Substitutions in a nanobody against citrate lyase holo-[acyl-carrier protein] synthase

The target was citrate lyase holo-[acyl-carrier protein] synthase from Lactobacillales: MYKRVFDGATVDLTDMLEAREKRSLRQQQLFAQFPHGTLLCATLNIPGPIKRSETLRLIFDQVMDEVLAQLDGEKILFQKQLDQKTGIEFYLMTLEKASTVKQKMMAIEQTQSIGRLFDLDVLVMANGHMKGLSRRELGLPTRRCLICEADAKECGRSRKHSVEEMQIKIVELIKEFMKEDEYGENPNN

Starting nanobody, numbered sequentially along the chain: QVQLVESGGSLVQPGGSLRLSCAASGRTLSVYGMGWFRQAPGKEREFVAAISIDGGSTNYADSAKGRFTLSRDNTKNTVYLQMNSLKPDDTAVYYCAATRNYDVETGASSYNYWGQGTQVTVSS

Structure prediction before any mutation:
Amino acid sequence: MYKRVFDGATVDLTDMLEAREKRSLRQQQLFAQFPHGTLLCATLNIPGPIKRSETLRLIFDQVMDEVLAQLDGEKILFQKQLDQKTGIEFYLMTLEKASTVKQKMMAIEQTQSIGRLFDLDVLVMANGHMKGLSRRELGLPTRRCLICEADAKECGRSRKHSVEEMQIKIVELIKEFMKEDEYGENPNN
Amino acid sequence: QVQLVESGGSLVQPGGSLRLSCAASGRTLSVYGMGWFRQAPGKEREFVAAISIDGGSTNYADSAKGRFTLSRDNTKNTVYLQMNSLKPDDTAVYYCAATRNYDVETGASSYNYWGQGTQVTVSS
Repeated sequence: MYKRVFDGATVDLTDMLEAREKRSLRQQQLFAQFPHGTLLCATLNIPGPIKRSETLRLIFDQVMDEVLAQLDGEKILFQKQLDQKTGIEFYLMTLEKASTVKQKMMAIEQTQSIGRLFDLDVLVMANGHMKGLSRRELGLPTRRCLICEADAKECGRSRKHSVEEMQIKIVELIKEFMKEDEYGENPNN
Repeated sequence: QVQLVESGGSLVQPGGSLRLSCAASGRTLSVYGMGWFRQAPGKEREFVAAISIDGGSTNYADSAKGRFTLSRDNTKNTVYLQMNSLKPDDTAVYYCAATRNYDVETGASSYNYWGQGTQVTVSS
């Protein structure tokens, strides 16, 4: 399982900086086209130099289908998935209220297994600036560390867990998600 | 998750017509773009036709233009490929595919879900 989750291309710092800059530009372009919409930007939180694999893509696809199932399809203005060595990204623009979208995305993220691996960012254009909705601003619990249940940002800043420890935990979560079936790879397809 | 099942593939004479159907289950197709691909023996899978999420945009491979028509019926959770003026070169397994992308996609890597395929044979 570990090798199948982390069998993709290795990316370096330059790759990741470019991906971050391109992501910001895509978000700005979407708000130029849809200035009054609510933007969902979905990514996986994967530590280490391997950000994409077929197993991670299958996991990403299943959660994105749940995202679409929770949203009002008649209000969706735009959808785009980008499958890159730096990670898979999904962009969706909707007319649904940002607070409603954020609550729906948090429900998915709070799933005990695979949902915890996702970063389902909800953004709006406010006073000429892109603004992300935070859990704290909505009076909701902050994201928890996968390993120790401390606040995720505080745990990450302290470097309490190694990349390898976090990767092992991610494999455990994926195994739990797939324990009744072979979701990661289907030999018949 | 989306599950796609193609039907309607058969043996047909050159110049004949055939209508392929792709029925979806598990999720509604109303939030997916749809495409048809085909694969002949010994060849790579190739794009045939695609239709956008809202049905407002279509794209056809050069080999299909003027002969094939792609349509969708979201109330039946189904897409159709009407194939007219069939040629022996159209012989292939035809695959239905779904994408979460809003715009029409011609690359197979942009499609998230695939059916098992239906055989179309054009022979005298």

All structures and outcomes described here were predicted by a structural model, and none was verified by experiment.

1. The first candidate carried N112R in the binder's CDR3, replacing an asparagine that hydrogen-bonded to target D61. It was predicted to be strongly deleterious, so the starting design remained the parent. No reliable binding pose emerged. Although arginine can pair with aspartate, its length or charge may have been hard to accommodate where binder R100 already engaged D61.

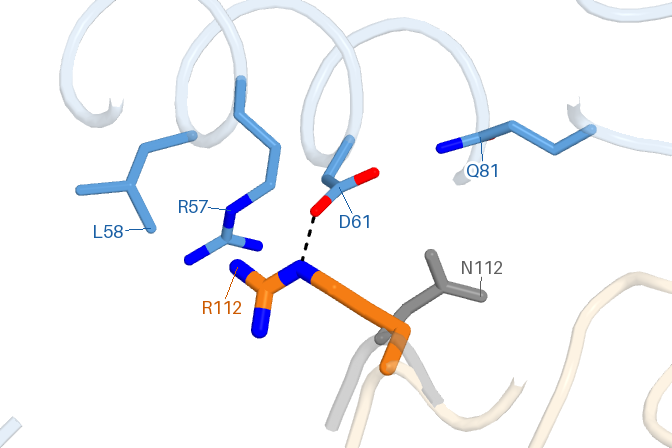
N112R is shown with the old side chain in gray, the new one in orange, and target R57, L58, D61 and Q81 in blue. These views use one predicted model apiece and draw its polar contacts as dashes; the text counts only contacts that most of the models share.

2. In CDR2, I53Y put an aromatic ring in place of an isoleucine that only grazed target Q79. The substitution was predicted to be deleterious and was dropped. The tyrosine found no lasting contact, although binder S109 gained a backbone hydrogen bond to target R57. Isoleucine may have helped shape the neighboring loops, but the contacts offered no clear explanation.

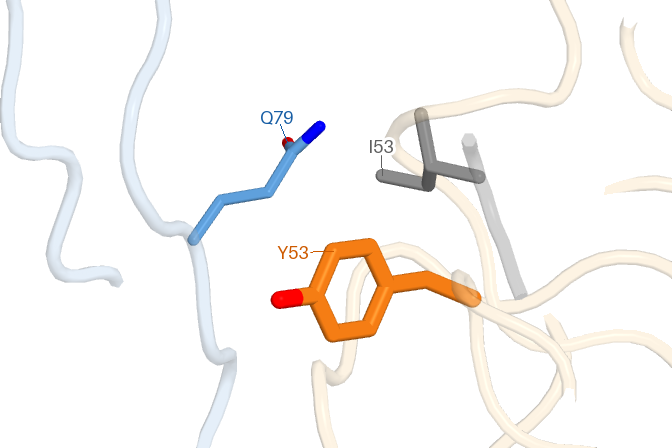
I53Y is shown beside target Q79.

3. R100S shortened a CDR3 arginine that lay against target D61, M64, L68 and F90, formed salt bridges with D61 and D65, and hydrogen-bonded to Q81 and, through the backbone, Q79. The predicted effect was strongly deleterious, and the parent was kept. The candidate could not be placed with confidence, probably because serine offered neither the long aliphatic stem nor the charged tip that suited this partly hydrophobic, partly acidic patch.

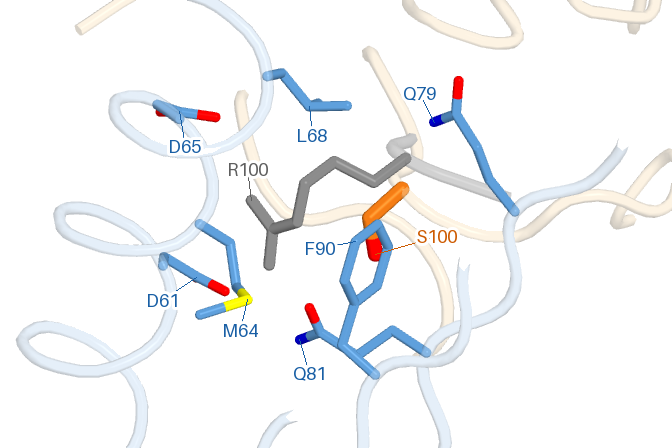
R100S is overlaid on the parent's pose, with target D61, M64, D65, L68, Q79, Q81 and F90.

4. Next along CDR3, N101S replaced an asparagine that rested against target K80 and hydrogen-bonded to the backbone of Q81. This was predicted to be highly deleterious, and N101 stayed. The modelled complex became uncertain. Serine is also polar, but it may have been too short to reach the same backbone partner.

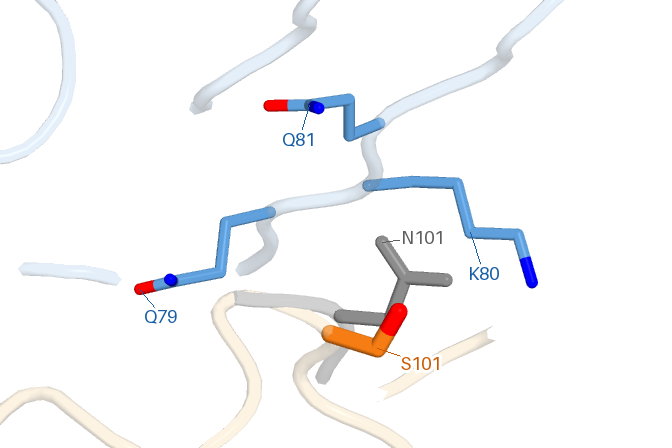
N101S appears with target Q79, K80 and Q81.

5. Y102K exchanged a CDR3 tyrosine that lay along target strand residues L77, F78 and Q79, with a backbone-to-backbone hydrogen bond to Q79. It was predicted to be strongly deleterious and was discarded. No dependable pose remained, suggesting that a charged amine was a poor match for this largely hydrophobic contact.

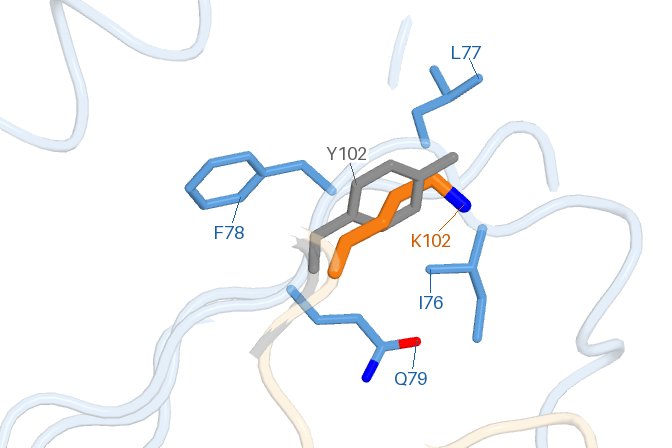
Y102K is drawn alongside target I76, L77, F78 and Q79.

6. N112Q lengthened by one methylene the CDR3 side chain that hydrogen-bonded to target D61. The substitution was predicted to be beneficial, and this candidate became the parent. Glutamine gave up the hydrogen bond but fitted against both D61 and Q81 of the target. Its modest extra reach probably filled the space better, without the charge and bulk of arginine.

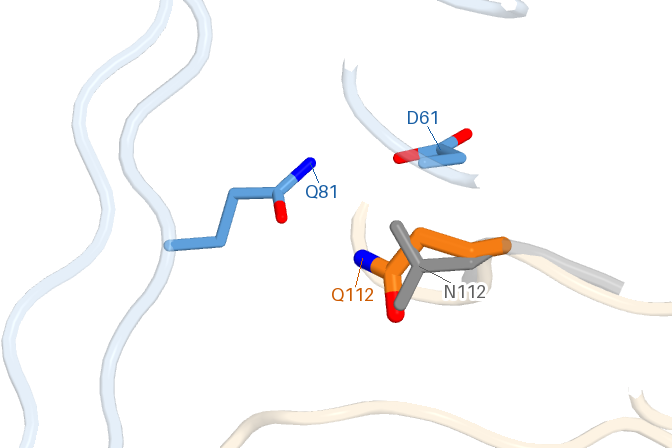
N112Q is shown with target D61 and Q81.

7. On the new parent, N101Y swapped a ring for the small amide that met target K80 and the Q81 backbone. A strongly deleterious effect was predicted, leaving the parent unchanged. The binder had no well-defined placement. Tyrosine presumably could not reproduce the close hydrogen-bonding geometry of asparagine against the strand.

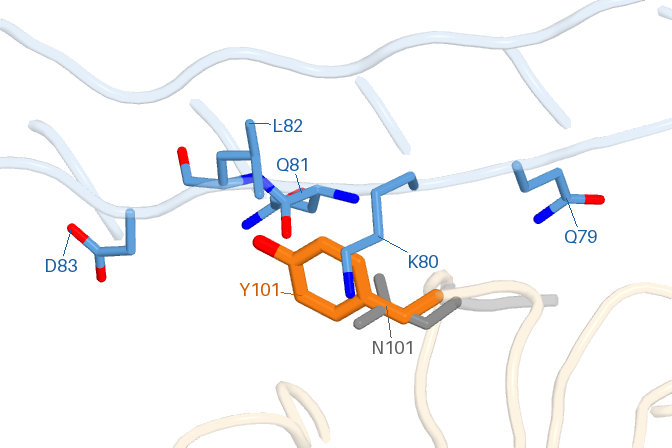
N101Y is superimposed on the parent's pose, beside target Q79 through D83.

8. R100T introduced a short, branched side chain into CDR3. In this parent, the arginine contacted target D61, M64, L68 and F90, with a salt bridge to D61 and hydrogen bonds to Q79 and Q81. The change was predicted to be severely deleterious and was not kept. As with serine, no trustworthy pose emerged, likely because a small neutral residue could not span the target's helix and strand.

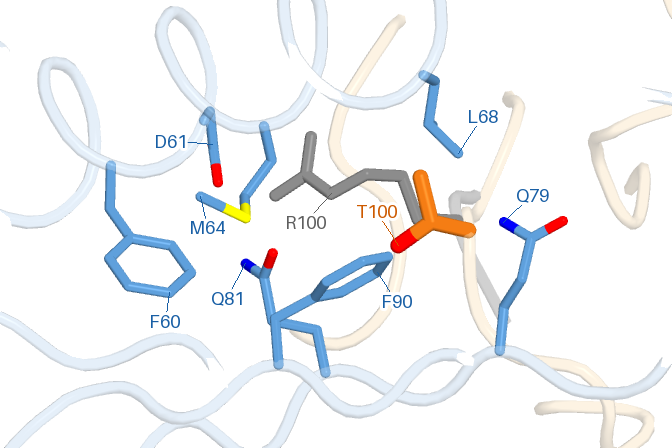
R100T appears among target F60, D61, M64, L68, Q79, Q81 and F90.

9. Y113F removed the hydroxyl from a CDR3 tyrosine that hydrogen-bonded to the backbone of target D61 and leaned on D65. This was predicted to be deleterious, so tyrosine was retained. Phenylalanine only brushed those residues, and binder framework residue Q1 lost its contact with target Q62. The hydroxyl seemed to tether the ring to the helix.

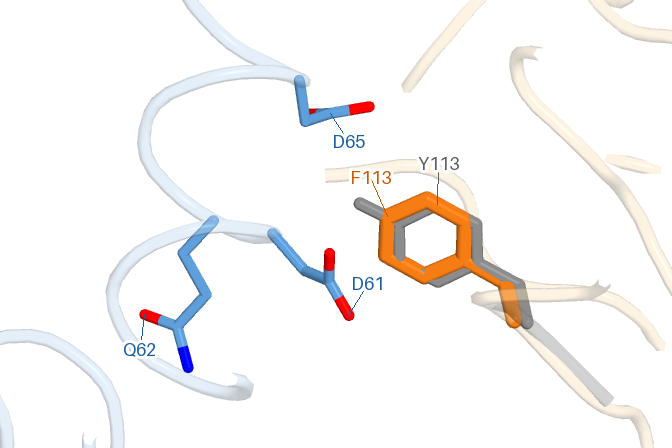
Y113F is shown with target D61, Q62 and D65.

10. With N101I, a branched hydrocarbon replaced the asparagine that touched target K80 and bonded to the Q81 backbone. The prediction was strongly deleterious, and the parent stood. The candidate's position on the target was unresolved. Isoleucine is fairly close to asparagine in size, but its side chain cannot hydrogen-bond, which pointed to a need for the amide.

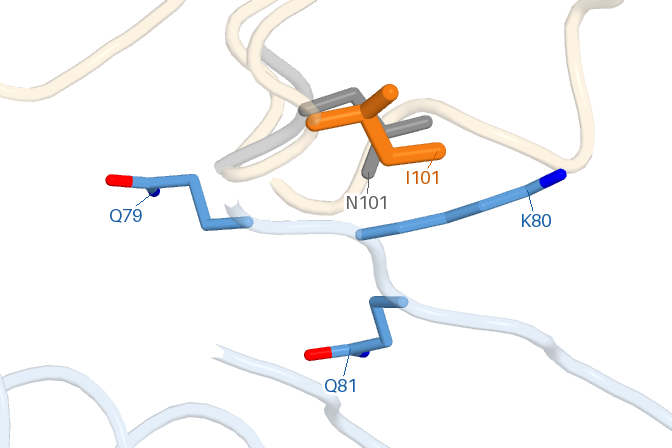
N101I is drawn next to target Q79, K80 and Q81.

11. In CDR1, V31K replaced a valine that sat against target L68 and made a backbone hydrogen bond to Q79. It was predicted to be beneficial and joined N112Q in the parent. Lysine preserved those interactions and added hydrogen bonds to the backbone of target L68 and L71. Its amine probably capped carbonyls exposed at the end of the helix, a setting that often favors positive charge.

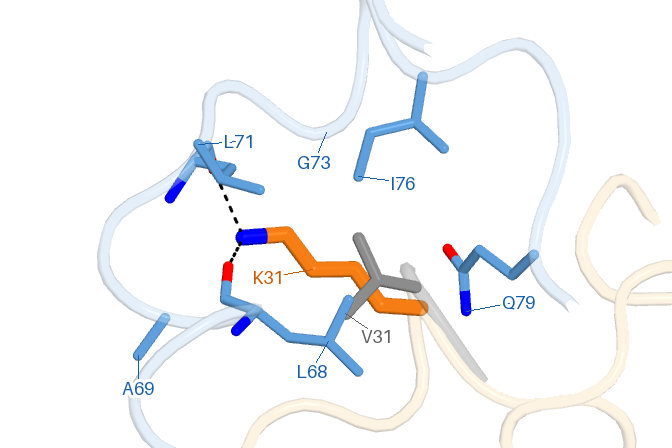
V31K appears with target L68, A69, L71, G73, I76 and Q79.

12. Y102M put a flexible thioether in place of the CDR3 ring that covered target L77, F78 and Q79. This candidate was predicted to be beneficial and became the parent. Methionine kept those contacts and the backbone pairing with Q79 while also reaching target I76, although binder E105 lost its salt bridge to target K80. Unlike lysine, it was nonpolar to the tip, and a closer hydrophobic fit may have outweighed that loss.

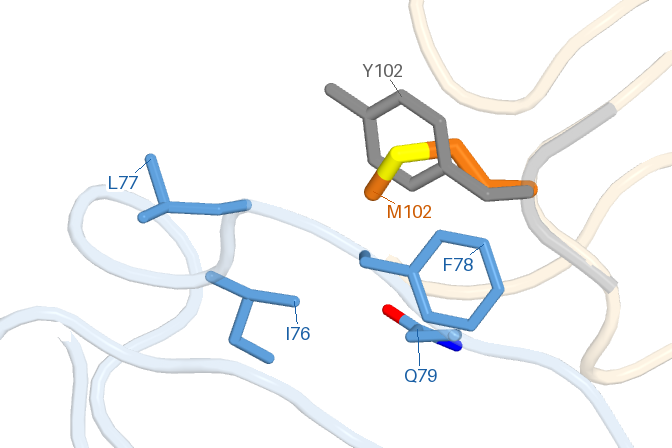
Y102M is shown against target I76, L77, F78 and Q79.

13. I53P placed proline in CDR2, where isoleucine made only glancing contact with target Q79. The substitution was predicted to be deleterious and was set aside. Proline had no stable target contact, but other binder residues shifted. K31 traded its bonds to the target L68 and L71 backbone for the I76 backbone, R27 moved from target D65 to L68, and S109 gained a backbone hydrogen bond to target R57. Together with I53Y, this suggested that isoleucine acted indirectly, by supporting nearby loops.

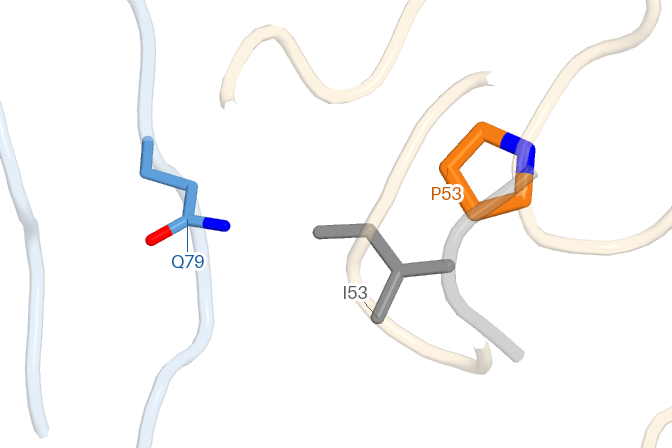
I53P is drawn with target Q79.

14. S109N altered a CDR3 serine that had no persistent contact with the target. The effect was predicted to be about neutral, and the parent kept serine. Asparagine found no steady partner either, so the side chain probably lay outside the working interface.

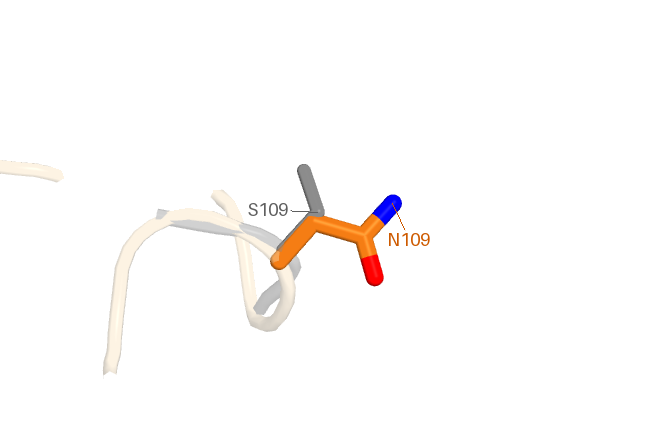
S109N is shown with no target residue near enough to draw.

15. Y32F took the hydroxyl off a CDR1 tyrosine that hydrogen-bonded to target D65 and rested on L68. It was predicted to be strongly deleterious and was not carried forward. Phenylalanine made no sustained contact, and binder K31 lost its hydrogen bonds to target L68, L71 and Q79, though binder Q1 gained contact with target Q62. The bond to D65 may have held this whole stretch of CDR1 in position.

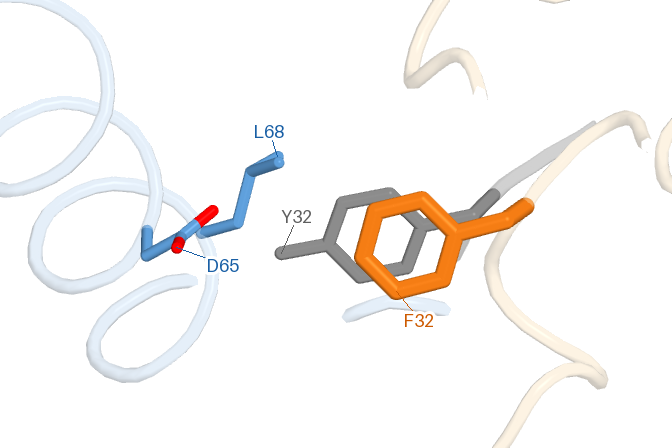
Y32F appears beside target D65 and L68.

16. N101R brought a long, positive side chain to the CDR3 site that contacted target K80 and the Q81 backbone. A strongly deleterious outcome was predicted, and the parent was retained. No convincing pose was found. Repulsion from K80 could have contributed, but the similar results with serine, tyrosine and isoleucine made loss of asparagine's particular fit the simpler explanation.

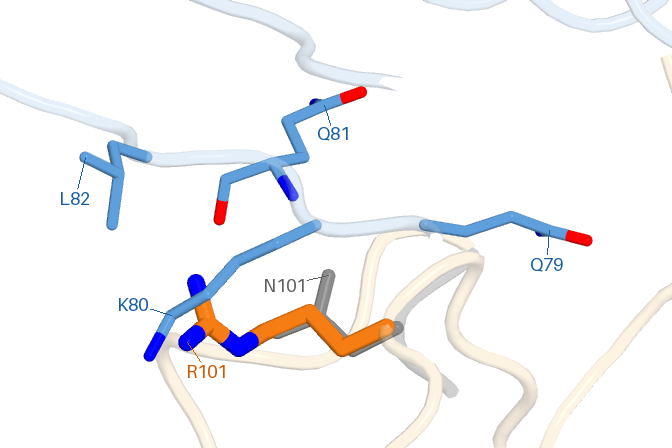
N101R is overlaid on the parent's pose, with target Q79, K80, Q81 and L82.

The best design combined V31K, Y102M and N112Q, and was predicted to be far better than the start, with a confidently modelled interface: QVQLVESGGSLVQPGGSLRLSCAASGRTLSKYGMGWFRQAPGKEREFVAAISIDGGSTNYADSAKGRFTLSRDNTKNTVYLQMNSLKPDDTAVYYCAATRNMDVETGASSYQYWGQGTQVTVSS

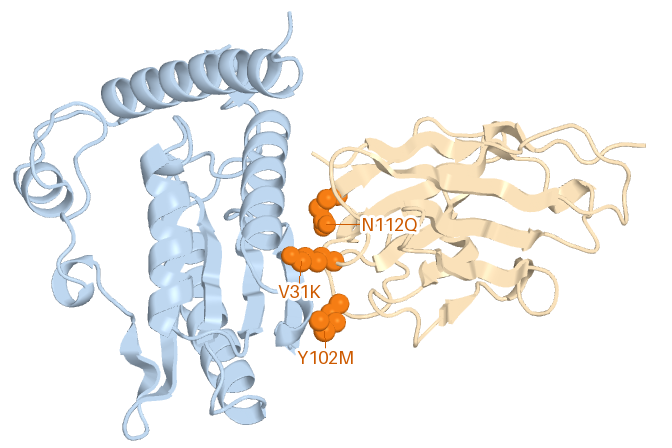
The final complex is shown with the target in pale blue, the binder in pale orange, and the substituted side chains as orange spheres.

Overall, the predictions favored a binder that bridged the target's acidic helix, around D61 to L68, and the strand from L77 to Q81. Binder R100 was central, offering a long stem to the hydrophobic residues and a positive tip to the aspartates. Along the strand, position 101 favored asparagine over every replacement tried, while 102 favored a hydrophobic side chain, with methionine ahead of tyrosine. Along the helix, Y32 and Y113 did best with their hydroxyls, lysine at 31 reached the target backbone, and neutral glutamine suited 112. Binder R27 paired with target E66 and Q1 with target Q62, but neither was varied.

The changes to avoid, according to the predictions, were small residues at 100, any of the tested replacements at 101, positive charge at 102 or 112, phenylalanine at 32 or 113, and tyrosine or proline at 53. The predicted gains all came from flexible side chains that kept their existing target partners and reached a neighboring one.